# Mutating a minibinder against a bacterial thioredoxin-like protein

The target is a bacterial thioredoxin-like fold domain-containing protein.

Target sequence: MKKIYIFGKPTCSVCKDAYNKIRYFKEKKDFNAEVIYFDMESVDGLTEGAYCEVFDIPTIIIFDEQKKELARWVKKPPISEEFLPYL

Starting binder sequence: MVEEFLEEAIRIARAGRFRELERWVARQLREAEEIFANAPEEAREEAEEHLRGVRAIKKTIELVKRDPRITLEDLVLIAERMLELARRRRQ

Structure prediction before any mutation:
Amino acid sequence: MKKIYIFGKPTCSVCKDAYNKIRYFKEKKDFNAEVIYFDMESVDGLTEGAYCEVFDIPTIIIFDEQKKELARWVKKPPISEEFLPYL
Amino acid sequence: MVEEFLEEAIRIARAGRFRELERWVARQLREAEEIFANAPEEAREEAEEHLRGVRAIKKTIELVKRDPRITLEDLVLIAERMLELARRRRQ
């Protein structure tokens, strides 16, 4: 199963919008990927961010089934035409 | 081994020695890169895990420097969480 990591924080409206958009398309396109939100104000979110080398939010990363990074968007979330081809 | 690295990073960070931690982690990164580059097949996974952990702490140090909301205490918590995860993987 592919994974989509979304790094953000509660006060970041752009982060929230990106998360909601990606979840919307998961429901509509039924793509086989787990969408996981990481709160960079939590220890767990910061820890995963450190492993993924995340400096800025929002950051969206798509991983293949072997946890290999396929794509990354930093500060500016992707539009559907940009992220769907990886899924 | 990544666990020994994390234990030492936590010790230095808890002592409040941020500049010492920064210099020490820079040396650890160079060593971890060398170890990984020269790792035989049977040690490759462990060497990669070690390198990834050192890189993660290096990046966290840079966050502490750049973001006033992220502190040395946050680095300790992150390193402790990383250590817990590494210990669980050995089980």
């Amino acid at each position: 199963m592919k994974k989509i990591y979304i790094f953000g924080k509660p006060t970041c409206s752009v982060c929230k919008d990106a998360y909601n958009k990606i979840r919307y398309f998961k429901e509509k396109k039924d793509f086989n990927a787990e969408v996981i939100y990481f709160d960079m104000e939590s220890v767990d979110g910061l820890t995963e961010g450190a492993y993924c080398e995340v400096f800025d939010i929002p950051t969206i990363i798509i991983f293949d089934e072997q946890k290999k990074e396929l794509a990354r968007w930093v500060k500016k979330p992707p539009i559907s035409e940009e992220f769907l081809p990886y899924l | 081994m990544v666990e020994e690295f994390l234990e030492e990073a936590i010790r230095i960070a808890r002592a409040g020695r941020f500049r010492e931690l920064e210099r020490w982690v820079a040396r650890q990164l160079r060593e971890a890169e060398e170890i990984f580059a020269n790792a035989p097949e049977e040690a490759r996974e462990e060497a990669e895990e070690h390198l990834r952990g050192v890189r993660a702490i290096k990046k966290t140090i840079e966050l502490v420097k750049r973001d006033p909301r992220i502190t040395l205490e946050d680095l300790v918590l992150i390193a402790e969480r990383m250590l817990e995860l590494a210990r669980r993987r050995r089980q």

All structures and binding outcomes here are computed predictions, not measurements.

## A to M at position 56 and E to Y at position 62

Are these two mutations in the binder's helix 3 an upgrade or a downgrade? A predicted downgrade. In the starting design, A56 rests against target A50 and Y51, while E62 only grazes target F55. The variant cannot be placed reliably on the target. Methionine may crowd the interface, but either mutation could be responsible. The starting design remains the parent, the best design so far.

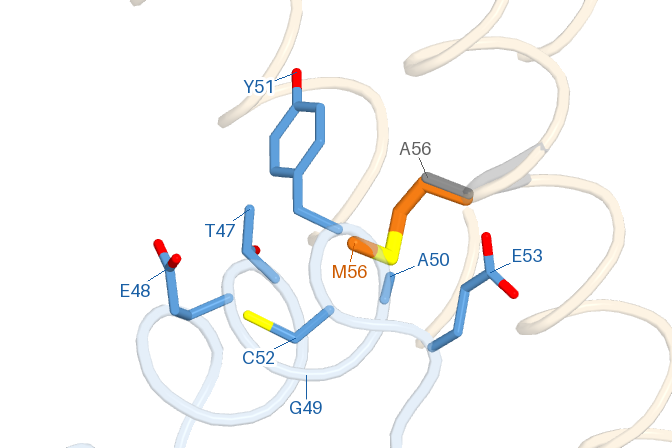
A to M at position 56, overlaid on the parent's pose, with the old side chain gray, the new one orange and target residues, including A50 and Y51, blue. Throughout, dashed lines are the polar contacts of just the one model drawn; the text counts only contacts that most of the models share.

## K to M at position 59

Does K to M at position 59 strengthen the binder's hold? Yes, predicted binding is stronger. On helix 3, the lysine lies against target E53 and F55. Methionine keeps both contacts and adds target A50 and V54, suggesting that an uncharged side chain settles better into this largely nonpolar patch. This variant becomes the parent.

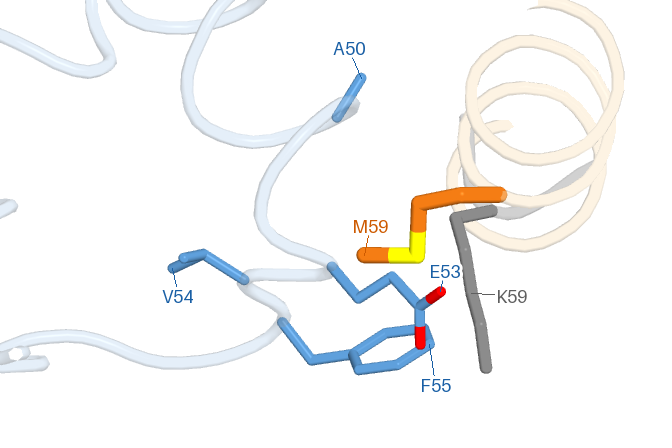
K to M at position 59, with target A50, E53, V54 and F55.

## R to V at position 81

With R to V at position 81, would the binder lose grip? Yes, its grip is expected to loosen. R81, on helix 4, forms a salt bridge with target D44 and leans on target T47. Valine keeps only the T47 contact, and the missing charge pair is a likely cause. Elsewhere, binder E62 gains contact with target F55, but M59 loses target A50 and V54. R81 stays.

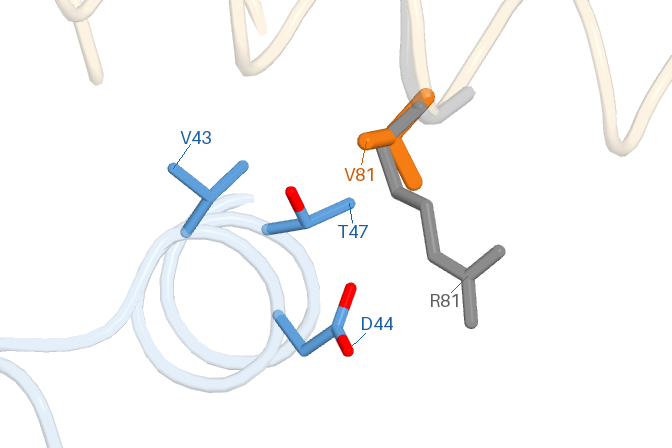
R to V at position 81, with target V43, D44 and T47.

## A to S at position 56 and L to V at position 77

Would this pair help or hurt the interaction? Hurt badly, according to the prediction, which yields no dependable bound arrangement. Serine brings a polar hydroxyl to where alanine meets target A50 and Y51, and valine shortens the helix 4 side chain that reaches target V43. Either could spoil nonpolar packing, and neither is kept.

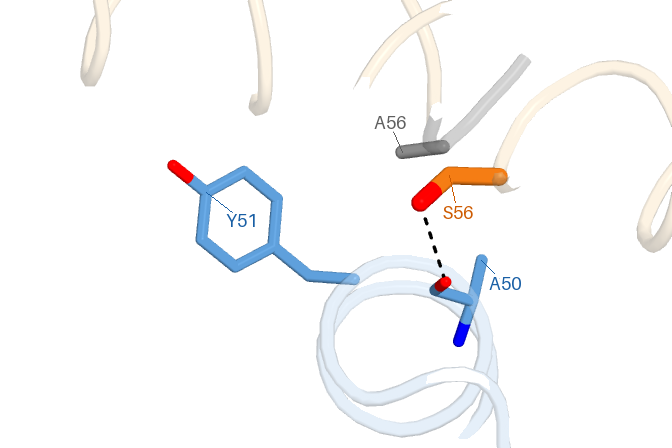
A to S at position 56, with target A50 and Y51.

## R to H at position 81

Is R to H at position 81 an upgrade or a downgrade for binding? A computed downgrade. Histidine touches target V43 and T47 and makes a hydrogen bond to target D44 in place of the salt bridge. Like valine, the mostly neutral histidine falls short, which suggests that a positive charge matters here. The parent keeps arginine.

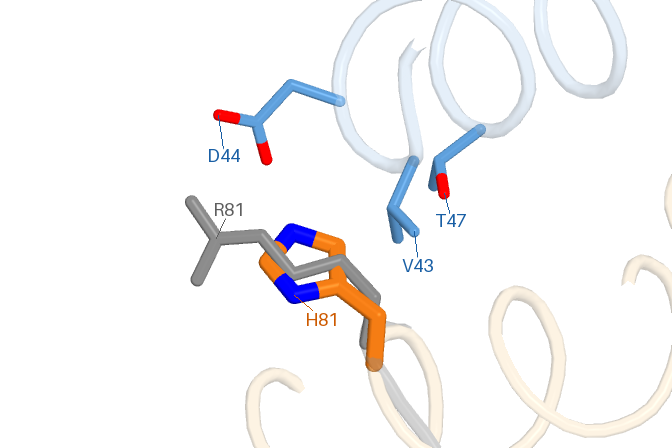
R to H at position 81, with target V43, D44 and T47.

## M to V at position 59 and L to R at position 85

Do these mutations strengthen the hold on the target? Yes, modelled binding is much stronger. L85, on helix 4, has no lasting target contact, whereas arginine forms salt bridges with target D44 and E48 and touches T47. Binder R81 also gains target V43. V59 retains target A50, E53 and F55 but gives up V54. The new salt bridges are a plausible explanation, though neither mutation is tested alone. Both pass into the new parent.

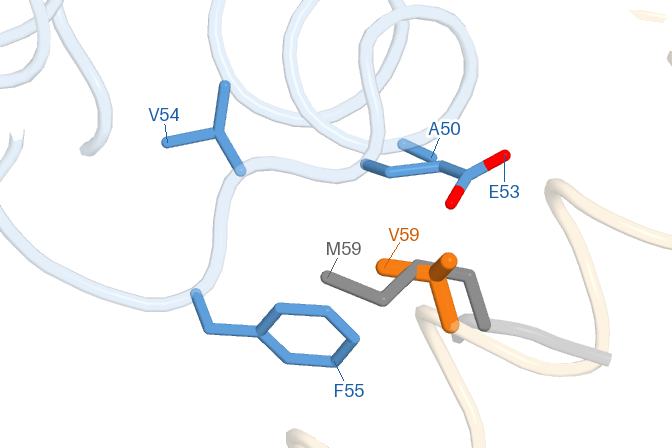
M to V at position 59, with target A50, E53, V54 and F55.

## T to M at position 60

Would T to M at position 60 cost the binder any grip? No, its predicted grip stays about the same. This helix 3 threonine just brushes target A50, while methionine sits against both L46 and A50, and binder I78 picks up target V43. The contacts do not explain why the extra packing brings no benefit. T60 stays.

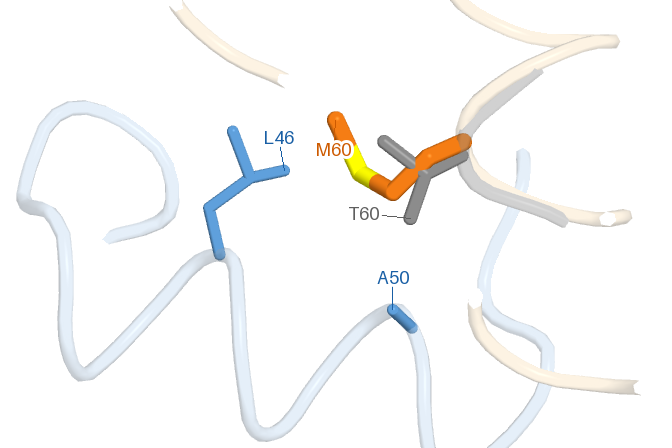
T to M at position 60, with target L46 and A50.

## V to I at position 59

Would V to I at position 59 help or hurt? It is predicted to hurt. Isoleucine still meets target E53 and F55 but loses A50. The longer, flexible methionine can reach that alanine, so the trouble may be isoleucine's branched shape more than its size. The parent keeps valine.

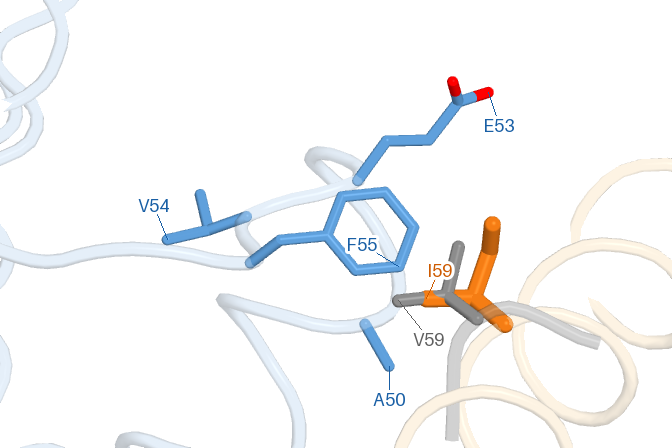
V to I at position 59, with target A50, E53, V54 and F55.

## A to L at position 56

Is A to L at position 56 an upgrade or a downgrade? A large predicted downgrade. Alanine fits against target A50 and Y51, but with leucine no trustworthy complex emerges. This mutation acts alone, so it suggests that the site has little room for more than a methyl group. A56 stays.

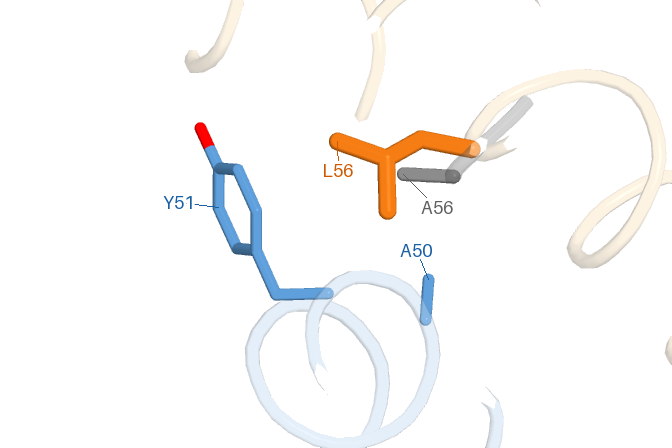
A to L at position 56, with target A50 and Y51.

## E to K at position 62

Does E to K at position 62 strengthen binding? No, computed binding stays roughly where it is. Lysine lies against target F55, which glutamate only skims, but binder R66 loses its own contact with that ring. One contact may simply replace the other, and the parent is unchanged.

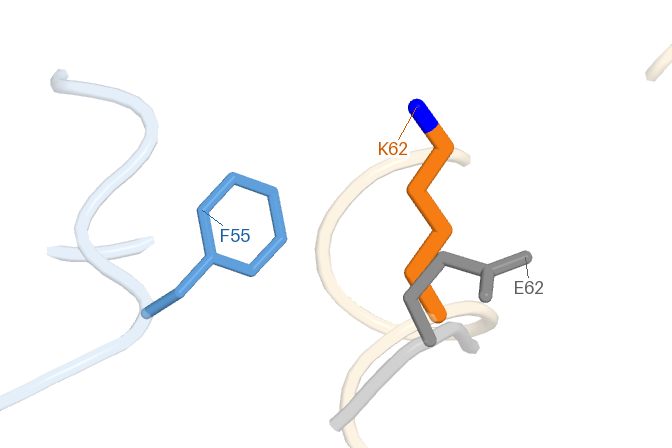
E to K at position 62, with target F55.

## A to M at position 56 and T to V at position 60

If this variant were made, would it lose grip? Yes, its grip is expected to loosen sharply. In the parent, A56 meets target A50 and Y51, and T60 lies at the edge of A50. The variant has no reliable placement from which to read contacts. Crowding at position 56 would fit the leucine result, though valine may contribute. Both mutations are dropped.

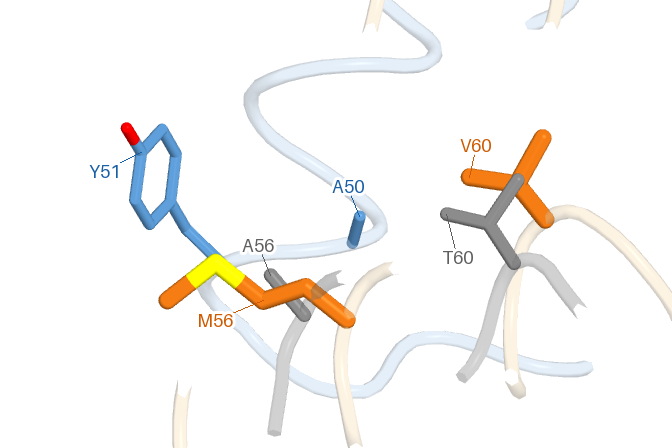
A to M at position 56 and T to V at position 60, with target A50 and Y51.

## R to K at position 69 and I to V at position 78

Would these two mutations help or hurt the interaction? Help, by the prediction. In a binder loop, K69 remains near the like-charged target K9, as arginine is in the parent. On helix 4, V78 keeps isoleucine's contacts with target L46 and T47. Binder I70 gains target L46, while R85 loses target T47. The interface may settle a little differently, but the contacts give no clear reason, and neither mutation can take sole credit. Both are carried forward.

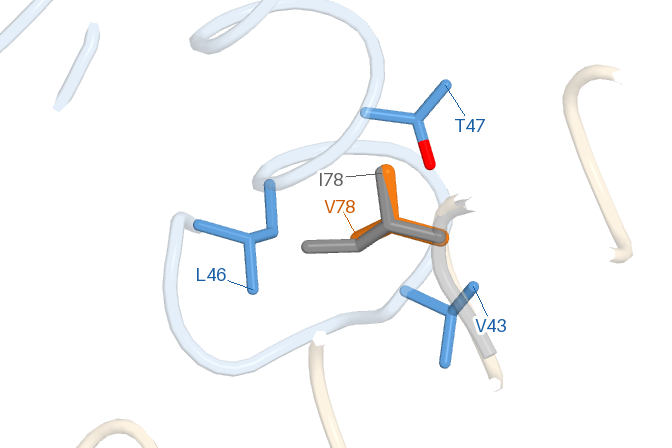
I to V at position 78, with target V43, L46 and T47.

## R to L at position 52 and M to W at position 82

Is this pair an upgrade or a downgrade for binding? A steep downgrade in the prediction. Position 52 on helix 3 and position 82 on helix 4 both touch target Y51, before and after. However, binder A56 loses Y51, R85 loses its salt bridge to target D44, and K69 is no longer near target K9. The bulky tryptophan may push the surfaces out of alignment, though this variant alone cannot separate the mutations. Neither is kept.

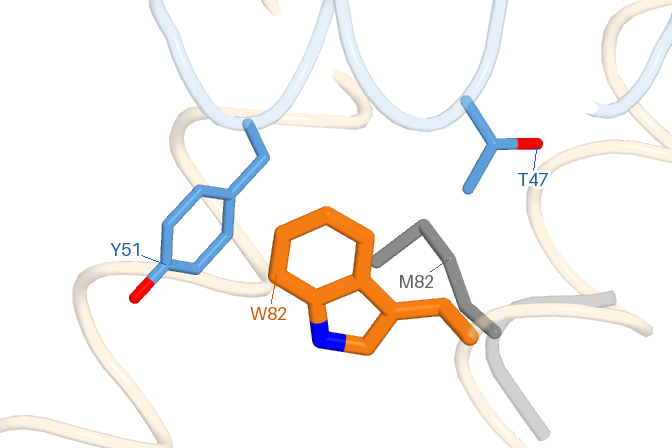
M to W at position 82, with target T47 and Y51.

## L to I at position 63

Does L to I at position 63 strengthen the binder's hold? No, predicted binding weakens. This helix 3 leucine rests on target F55, whereas isoleucine meets target L46 instead. Binder I70 loses L46, and K69 is no longer close to target K9. Branching nearer the backbone seems to trade away useful packing on the aromatic ring. L63 stays.

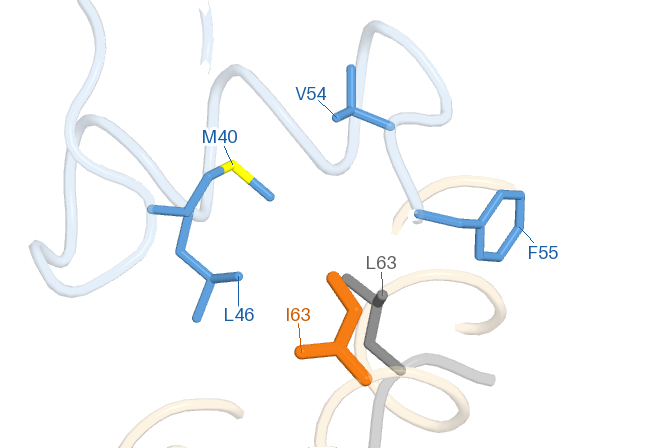
L to I at position 63, with target M40, L46, V54 and F55.

## T to K at position 60 and R to F at position 85

Would the binder lose grip with these mutations? Yes, its modelled grip loosens greatly, and no convincing bound arrangement remains. Phenylalanine cannot reproduce arginine's salt bridges to target D44 and E48, and lysine puts a charge where threonine borders the nonpolar target A50. Either could do the damage, and the parent stands.

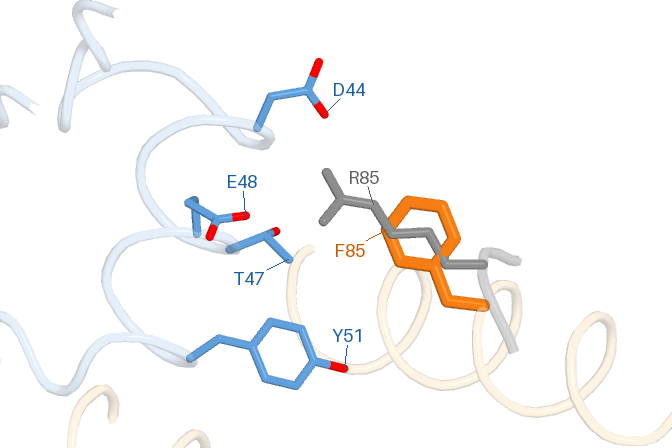
R to F at position 85, with target D44, T47, E48 and Y51.

## R to L at position 52

Would R to L at position 52 help or hurt on its own? Neither, really, as predicted. Arginine lies against target Y51 and leucine hardly reaches it, so that contact appears dispensable. The earlier paired loss therefore points to tryptophan at position 82, alone or in combination with this leucine. The parent keeps R52.

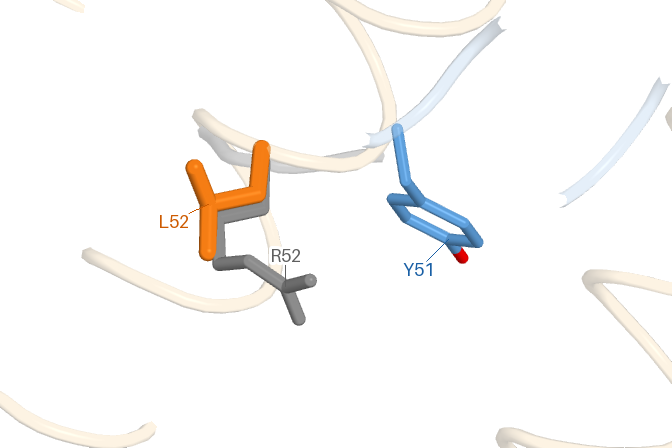
R to L at position 52, with target Y51.

## What does this target want from a binder?

The best design is the variant that adds K69 and V78 to the earlier V59 and R85. It is predicted to bind far better than the start, with a confidently modelled interface.

Final binder sequence: MVEEFLEEAIRIARAGRFRELERWVARQLREAEEIFANAPEEAREEAEEHLRGVRAIKVTIELVKRDPKITLEDLVLVAERMLERARRRRQ

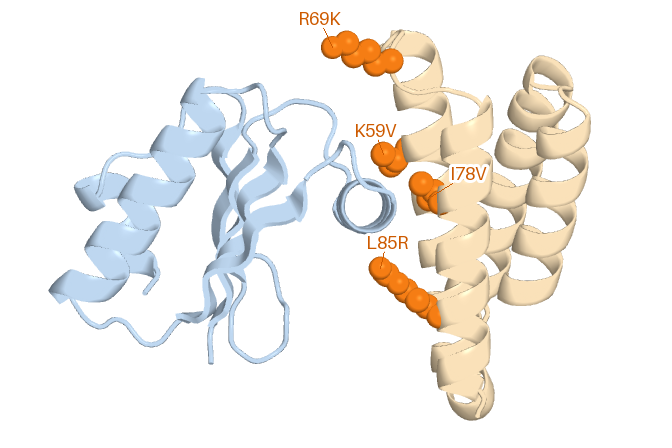
The final complex, with the target pale blue, the binder pale orange and side chains that differ from the start as orange spheres.

The predictions favor close nonpolar packing alongside positive charge aimed at target D44 and E48. On binder helix 4, R81 and R85 supply the salt bridges, while L77, V78 and M82 cover target V43, L46, T47 and Y51, joined by I70 from the loop. On helix 3, they favor a tiny alanine at position 56 against target A50 and Y51, a nonpolar residue at 59 that reaches both A50 and F55, and leucine at 63 on F55.

They disfavor bulk at binder position 56 and probably at 82, isoleucine at 59 or 63, and loss of the arginine at 81 and probably at 85. The single mutations at 52, 60 and 62 make little difference, so an added contact need not mean stronger predicted binding.